Researcher: The target is a thioesterase family protein, and the binder is an antibody Fv, numbered sequentially along each chain.

Target: MARLALTLPDCNLFSTELPVRIRDINYGQHLSNDALMAMLHEARMQWLQSQGFESELRIGDKGLIMADAAIVFGNEAFYGDVLRIRLGAAEISRASFELYYDVSQQTRTIAQAKTTMVAYDYQRQQICSLPPALRTALERQGLEK

Starting antibody: VH: QVQLQESGPGLVKPSETLSLTCTVSGFSLRGAEWHWVRQAPGKGLEWLGVIINIRLTVYNTPFTSRLTISVDTSKNQFSLKLSSVTAADTAVYYCARDTYDGLDHWGQGTLVTVSS VL: EIVLTQSPDFQSVTPKEKVTITCRASQSVEKELHWYQQKPDQSPKLLIKHVSELASGIPSRFSGSGSGTDFTLTINSLEAEDAATYYCQQSLLMILTFGQGTKLEIK

Here is the predicted structure of the unmutated complex.
């Protein structure tokens, strides 16, 4: 299927549903790659807000930066589809974690993705430890919301 | 059960490159921070740098021009290269792991002497 | 850079006495402050994590306290095997720093 392979953890951290809008469609009449990336970002933002954080740029006096990303595309999605995006966390260390995205429609896989997130202290302009509240939120993976 | 072991030459000539490898067993390199720390004879601990999650490196400020930390995931090893060494770089070199709880596993240390 | 300053640099102590070592940070390190014990010719050993949590296998005579910029390591009834050098270390930032060390000797 795809050259890059991702092994997803159990994606029980967060779930949301997002519609594919007409502006998300490319010339080939299906969900564009850019629009998919924007939907991943939206899902991540919704998760952070569900945990009481203002945004990925403001988790207390710290933030998150992205060190890398990988996306594996599956089935196409079309205007009017409602996509389920499930998040999972893995490889949680003192300053970083990997966030996984399982994008599906019913039983069809639309995409799978990974972003490596790193805590950052903007005031000191340096990578720092994950804020304790964020670590607690990550360690609650597997509990229903 | 996690074990770290440093290996490499114990003697390096001035101006050459010091090269060490840390072999890790009982834990995959992914998902942790892998640190290098040194201790000159009779002195305190000096942090050199880290590789985070096999990808991101951060070096202590005095070493940014001379230090390289790298990984070999197939051998579950990470390595240190320190270029342009002088007698001031004579020290015991340790590798260590951090997952959250401080540097919780250390290698036994290896003495590297910089001498003509 | 966060500088950690320990006090005292050296202390000669009698077994069964209470020993206090302090660590002062130049900036708040919140609760990201750890203590290590290093015996002669050995690797450092994690003693206390996150200010006050004993590492696995560490005797209860060791304790830690403090917050922000001022931290204390206490040994409540010193034993002969506690002769070592003790280091504090901050991990709030990725560039880690150690205190200069406190050497304890037994009289």
């Amino acid at each position: 299927m795809a050259r890059l392979a991702l092994t997803l953890p159990d994606c029980n951290l967060f779930s949301t549903e997002l519609p594919v809008r007409i502006r998300d469609i490319n010339y080939g009449q299906h969900l564009s790659n850019d629009a998919l990336m924007a939907m991943l970002h939206e899902a991540r933002m919704q998760w952070l807000q569900s945990q009481g954080f203002e945004s990925e740029l403001r988790i207390g006096d710290k933030g998150l930066i992205m060190a890398d990303a990988a996306i594996v595309f599956g089935n196409e999605a079309f205007y009017g589809d409602v996509l389920r995006i499930r998040l999972g966390a893995a490889e949680i260390s003192r300053a970083s974690f990997e966030l996984y995205y399982d994008v599906s429609q019913q039983t069809r896989t639309i995409a799978q993705a990974k972003t490596t997130m790193v805590a950052y202290d903007y005031q000191r302009q340096q990578i720092c430890s994950l804020p304790p509240a964020l670590r607690t939120a990550l360690e609650r993976q597997g509990l229903e919301k | 059960q996690v074990q770290l072991q440093e290996s490499g030459p114990g003697l390096v000539k001035p101006s050459e490159t010091l090269s060490l490898t840390c072999t890790v067993s009982g834990f995959s390199l992914r998902g942790a921070e892998w640190h290098w720390v040194r201790q000159a004879p009779g002195k305190g601990l000096e942090w050199l740098g880290v590789i985070i999650n096999i990808r991101l490196t951060v070096y202590n400020t005095p070493f940014t021009s001379r230090l390289t930390i790298s990984v070999d995931t197939s051998k579950n090893q990470f390595s240190l290269k320190l270029s342009s060494v002088t007698a001031a770089d004579t020290a015991v070199y340790y590798c260590a792991r951090d997952t959250y709880d401080g540097l919780d596993h250390w290698g036994q240390g290896t003495l590297v002497t910089v001498s003509s | 850079e966060i500088v950690l300053t320990q006090s005292p640099d050296f202390q000669s102590v009698t077994p069964k006495e209470k020993v206090t070592i302090t660590c002062r940070a130049s900036q708040s390190v919140e609760k990201e402050l750890h203590w290590y014990q290093q015996k002669p010719d050995q690797s450092p050993k994690l003693l206390i994590k996150h200010v006050s949590e004993l590492a696995s296998g560490i005797p209860s005579r060791f304790s830690g306290s403090g917050s922000g910029t001022d931290f204390t390591l206490t040994i409540n009834s010193l034993e002969a095997e506690d002769a070592a050098t003790y280091y504090c270390q901050q991990s709030l930032l990725m560039i880690l720093t150690f205190g200069q060390g406190t050497k304890l000797e037994i009289k």

Where is the site?

Modeller: Mainly on the target's loops and strands, spanning Glu91 to Glu98 and Arg124 to Ser129. The structures and binding effects, however plausible, are computed rather than measured.

Researcher: Take heavy-chain arginine 30 to lysine and glutamate 33 to aspartate. Arg30 meets target Glu91 and Glu98; Glu33 pairs with target Arg94 and bonds to Ala95's backbone. What happens?

Modeller: Predicted binding is improved, making this mutant the incumbent. Both salt bridges go, but Asp33 hydrogen-bonds to target Ser93 and the Arg94 and Ala95 backbone. The shorter acid may fit this loop better, though the changes come together.

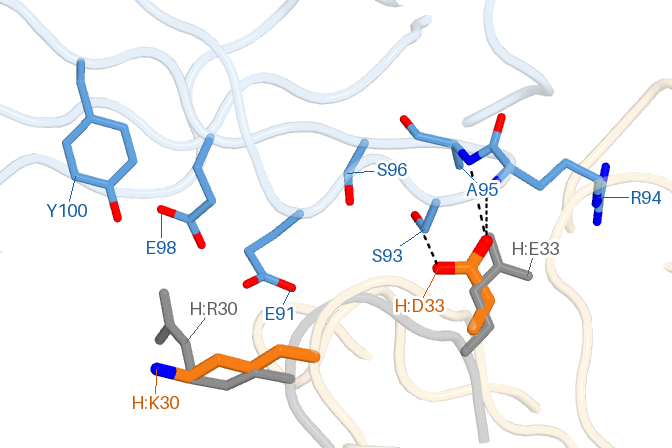
Heavy-chain arginine 30 to lysine and glutamate 33 to aspartate, old side chains gray and new orange, with target residues including Glu91, Ser93 and Arg94 blue. In every panel, a dashed line is a polar contact in that particular model; a bond that most other predictions lack is treated as absent in the text.

Researcher: And heavy-chain threonine 99 to serine? Thr99 only grazes target Ser93, Arg94 and Arg135.

Modeller: Predicted binding is essentially unchanged, so threonine stays. Serine's contacts are similarly faint.

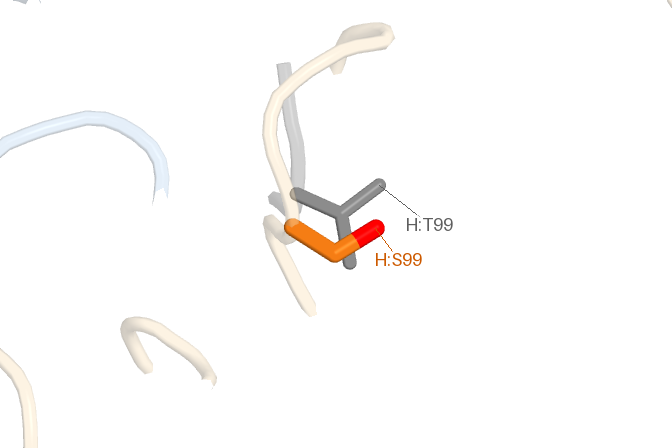
Heavy-chain threonine 99 to serine, with no target residue near enough to draw.

Researcher: What about heavy-chain glycine 31 to glutamine with threonine 99 to tyrosine? Both originals skim the target loop around Ser93.

Modeller: Predicted affinity is lower. Neither replacement gains real contact, while heavy-chain Asp33 and Asn53 lose hydrogen bonds to target Arg94 and Ser96, respectively. Added bulk may displace them.

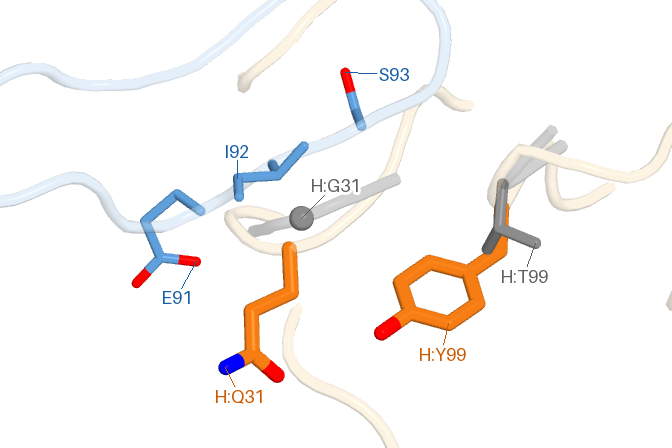
Heavy-chain glycine 31 to glutamine and threonine 99 to tyrosine, beside target Glu91, Ile92 and Ser93.

Researcher: Heavy-chain alanine 32 to asparagine with arginine 55 to glutamine? Ala32 brushes target Ser93; Arg55 salt-bridges target Asp68 and Glu98, near like-charged Lys114.

Modeller: Predicted affinity holds about level, and the incumbent stays. Gln55 hydrogen-bonds to target Asp68 and Thr116, and heavy-chain Lys30 picks up Glu98, perhaps offsetting the lost bridges.

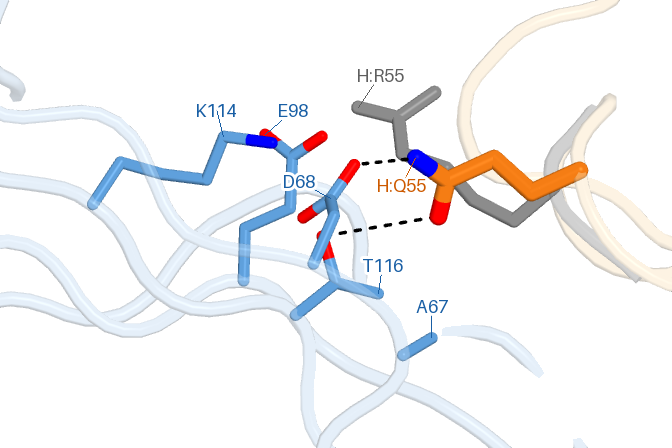
Heavy-chain arginine 55 to glutamine, among target Asp68, Glu98, Lys114 and Thr116.

Researcher: Light-chain leucine 92 to valine? Leu92 bonds backbone to backbone with target Ser129.

Modeller: Predicted binding is effectively unchanged, so leucine remains. Valine keeps that bond, which involves no side chain.

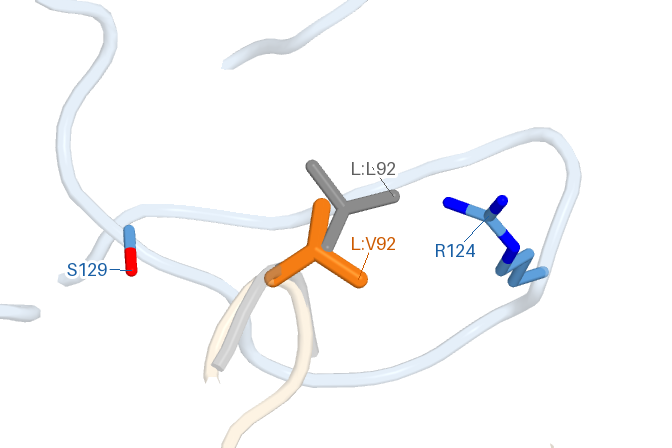
Light-chain leucine 92 to valine, near target Arg124 and Ser129.

Researcher: Heavy-chain Asn53 rests against target Ser93, hydrogen-bonding to Ser96 and Glu91's backbone. How does asparagine 53 to phenylalanine fare?

Modeller: The modelled interface deteriorates. The ring lies against target Thr116, which probably cannot repay the lost hydrogen bonds.

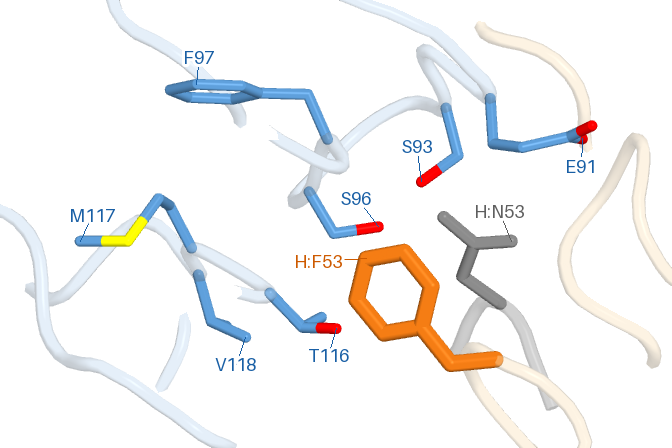
Heavy-chain asparagine 53 to phenylalanine, with target Glu91, Ser96 and Thr116.

Researcher: Heavy-chain aspartate 33 to glutamate plus tyrosine 100 to aspartate? Asp33 holds the target's Ser93 loop, and the tyrosine leans on target Arg135.

Modeller: Predicted affinity is far lower. Glu33 and Asp100 form salt bridges with target Arg94 and Arg135, but heavy-chain Asn53 loses its hydrogen bonds and Ile52 leaves target Ile127. Those losses seemingly outweigh the charge pairing.

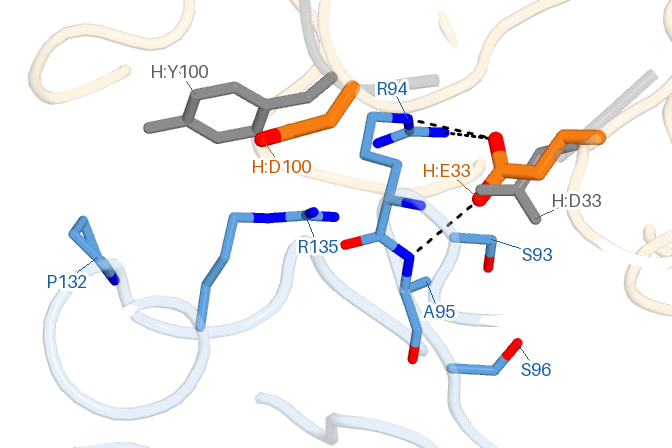
Heavy-chain aspartate 33 to glutamate and tyrosine 100 to aspartate, near target Arg94 and Arg135.

Researcher: Heavy-chain histidine 35 to glutamate? His35 hardly reaches target Arg94.

Modeller: Predicted binding is reduced. Glutamate forms no salt bridge, and heavy-chain Asp33 loses its bond to Arg94's backbone, possibly because the neighbouring acids repel.

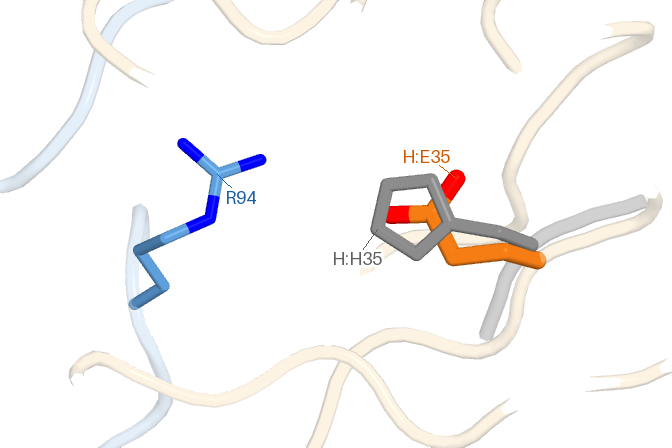
Heavy-chain histidine 35 to glutamate, beside target Arg94.

Researcher: Suppose heavy-chain asparagine 53 to phenylalanine accompanies light-chain leucine 92 to aspartate? Asn53 bonds to target Glu91 and Ser96, Leu92 to target Ser129.

Modeller: The modelled interface deteriorates sharply. Phe53 trades hydrogen bonds for packing against target Glu91 and Glu98. Asp92 pairs with target Lys62 and Arg124, while light-chain Glu30 loses Lys62. Phenylalanine alone costs less, so the added acid appears harmful here.

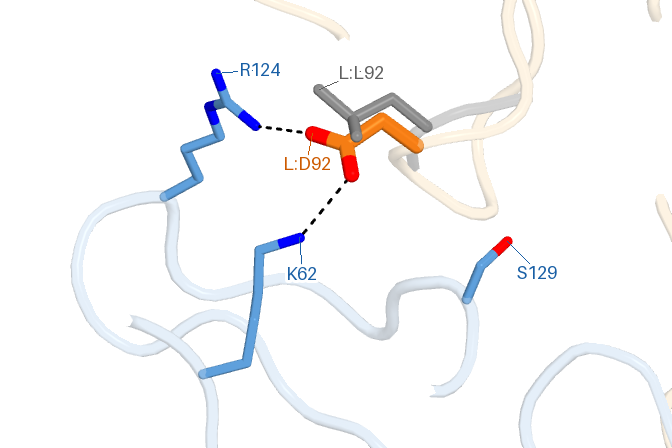
Light-chain leucine 92 to aspartate, with target Lys62, Arg124 and Ser129.

Researcher: And heavy-chain aspartate 33 to leucine with tyrosine 100 to aspartate, where the originals engage the target's Ser93 loop and Arg135?

Modeller: This mutant has lower predicted affinity. Asp100 again pairs with Arg135, but leucine's side chain cannot hydrogen-bond to the loop, a likely cost.

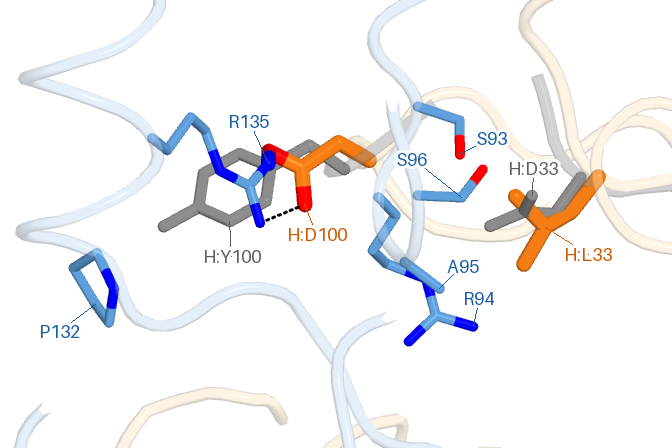
Heavy-chain aspartate 33 to leucine and tyrosine 100 to aspartate, near target Ser93, Arg94 and Arg135.

Researcher: Heavy-chain threonine 99 to lysine with light-chain leucine 93 to isoleucine? Thr99 has only glancing contacts; Leu93 sits against target Arg124.

Modeller: The modelled interface improves, and both changes join the incumbent. Lys99 hydrogen-bonds to target Ile92's backbone and, through its own backbone, to Arg94's. Ile93 settles against target Gln126. Either change could be responsible.

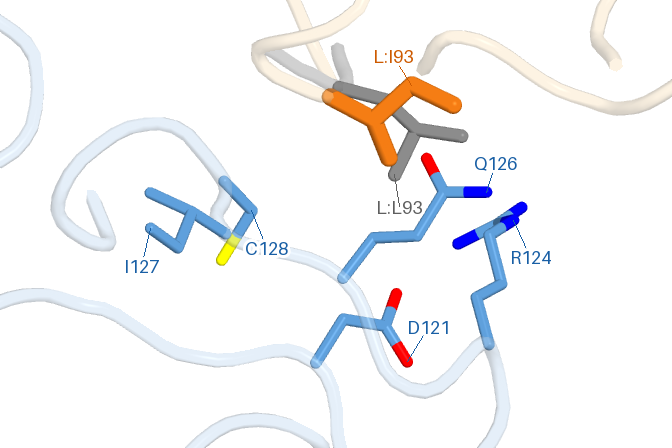
Light-chain leucine 93 to isoleucine, beside target Arg124 and Gln126.

Researcher: What of heavy-chain aspartate 33 to glutamate with asparagine 53 to leucine? Asp33 now bonds to target Ser93 and Ala95, Asn53 to target Glu91 and Ser96.

Modeller: Predicted binding is reduced. Glu33 pairs with target Arg94, and Leu53 touches target Ser96 and Thr116. Losing the Ser93, Glu91 and Ser96 hydrogen bonds probably matters more.

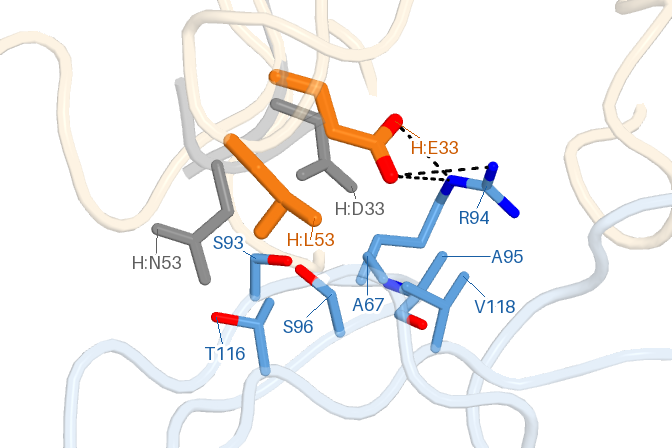
Heavy-chain aspartate 33 to glutamate and asparagine 53 to leucine, among target Arg94, Ser96 and Thr116.

Researcher: Heavy-chain aspartate 33 to glutamine, starting from those same Ser93 and Ala95 bonds?

Modeller: Affinity is predicted to be lower. Glutamine keeps the Ser93 bond but merely rests on Ala95, and heavy-chain Asn53 loses its bonds, suggesting that Ser93 alone is insufficient.

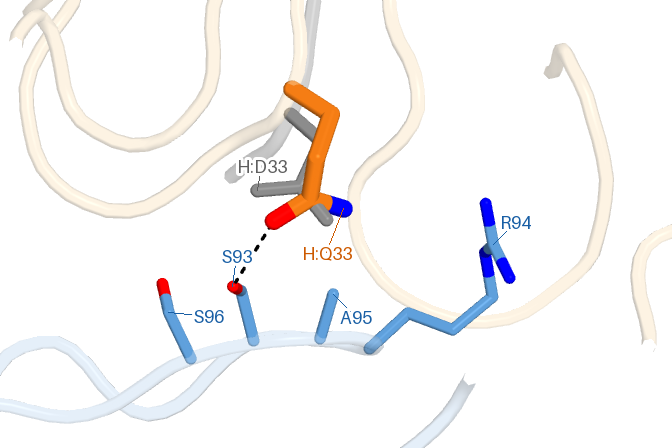
Heavy-chain aspartate 33 to glutamine, facing target Ser93 and Ala95.

Researcher: And heavy-chain aspartate 33 to glutamate alone, from the same contacts?

Modeller: The modelled interface deteriorates. Glutamate gains the salt bridge to target Arg94 but gives up aspartate's hydrogen bonds. This isolated change suggests the loop prefers the shorter acid.

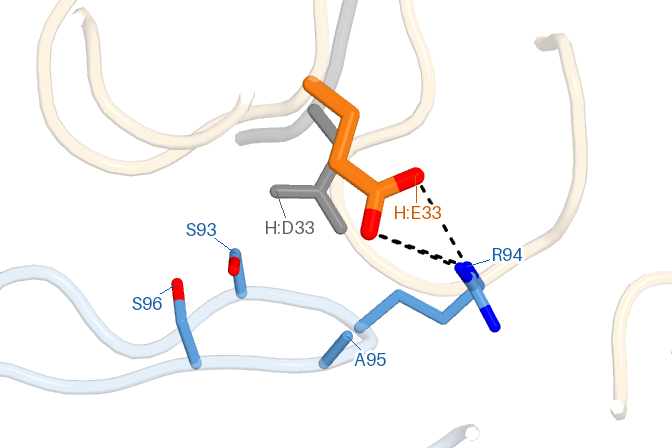
Heavy-chain aspartate 33 to glutamate, facing target Ser93, Arg94 and Ala95.

Researcher: Heavy-chain arginine 55 to valine? Arg55 pairs with target Asp68 and Glu98, touches Thr116 and lies near Lys114.

Modeller: Predicted affinity is higher, and valine is kept. It nestles against target Ala67 and Thr116, while heavy-chain Lys30 takes over Glu98. Glutamine also removes the charge near Lys114, without net gain in its paired mutant, so nonpolar packing may make the difference.

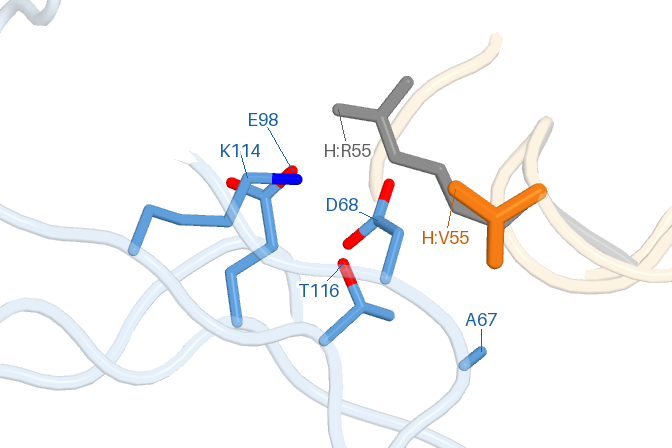
Heavy-chain arginine 55 to valine, among target Ala67, Asp68, Lys114 and Thr116.

Researcher: Which design is best overall?

Modeller: This incumbent, with heavy-chain Lys30, Asp33, Val55 and Lys99 and light-chain Ile93. Its predicted binding is greatly improved over the start.

Sequence: VH: QVQLQESGPGLVKPSETLSLTCTVSGFSLKGADWHWVRQAPGKGLEWLGVIINIVLTVYNTPFTSRLTISVDTSKNQFSLKLSSVTAADTAVYYCARDKYDGLDHWGQGTLVTVSS VL: EIVLTQSPDFQSVTPKEKVTITCRASQSVEKELHWYQQKPDQSPKLLIKHVSELASGIPSRFSGSGSGTDFTLTINSLEAEDAATYYCQQSLIMILTFGQGTKLEIK

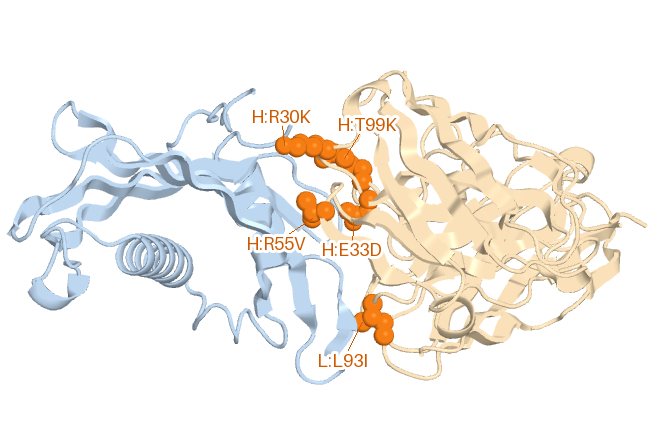
The final complex, target pale blue and antibody pale orange, with side chains differing from the start as orange spheres.

Researcher: So what does this target want?

Modeller: The predictions favor short hydrogen-bonding side chains, heavy-chain Asp33 and Asn53, against the target's Glu91 to Ser96 stretch, and a compact nonpolar residue at heavy-chain 55. Heavy-chain Lys99 and light-chain Ile93 are supported only as a pair.

In the model, heavy-chain Asp98 and light-chain Glu32 supply acids for target Arg94, heavy-chain Ile52 and Leu56 cover target Ile127, and the backbone of light-chain 92 and 94 bonds to target Ser129 and Ile127. Of these positions, only 92 is varied, and it tolerates valine.

The predictions disfavor longer or nonpolar residues at heavy-chain 33, hydrophobic ones at 53, glutamate at 35, and enlarging 31 and 99 together. Above all, they discourage gaining salt bridges at the expense of the loop's hydrogen bonds.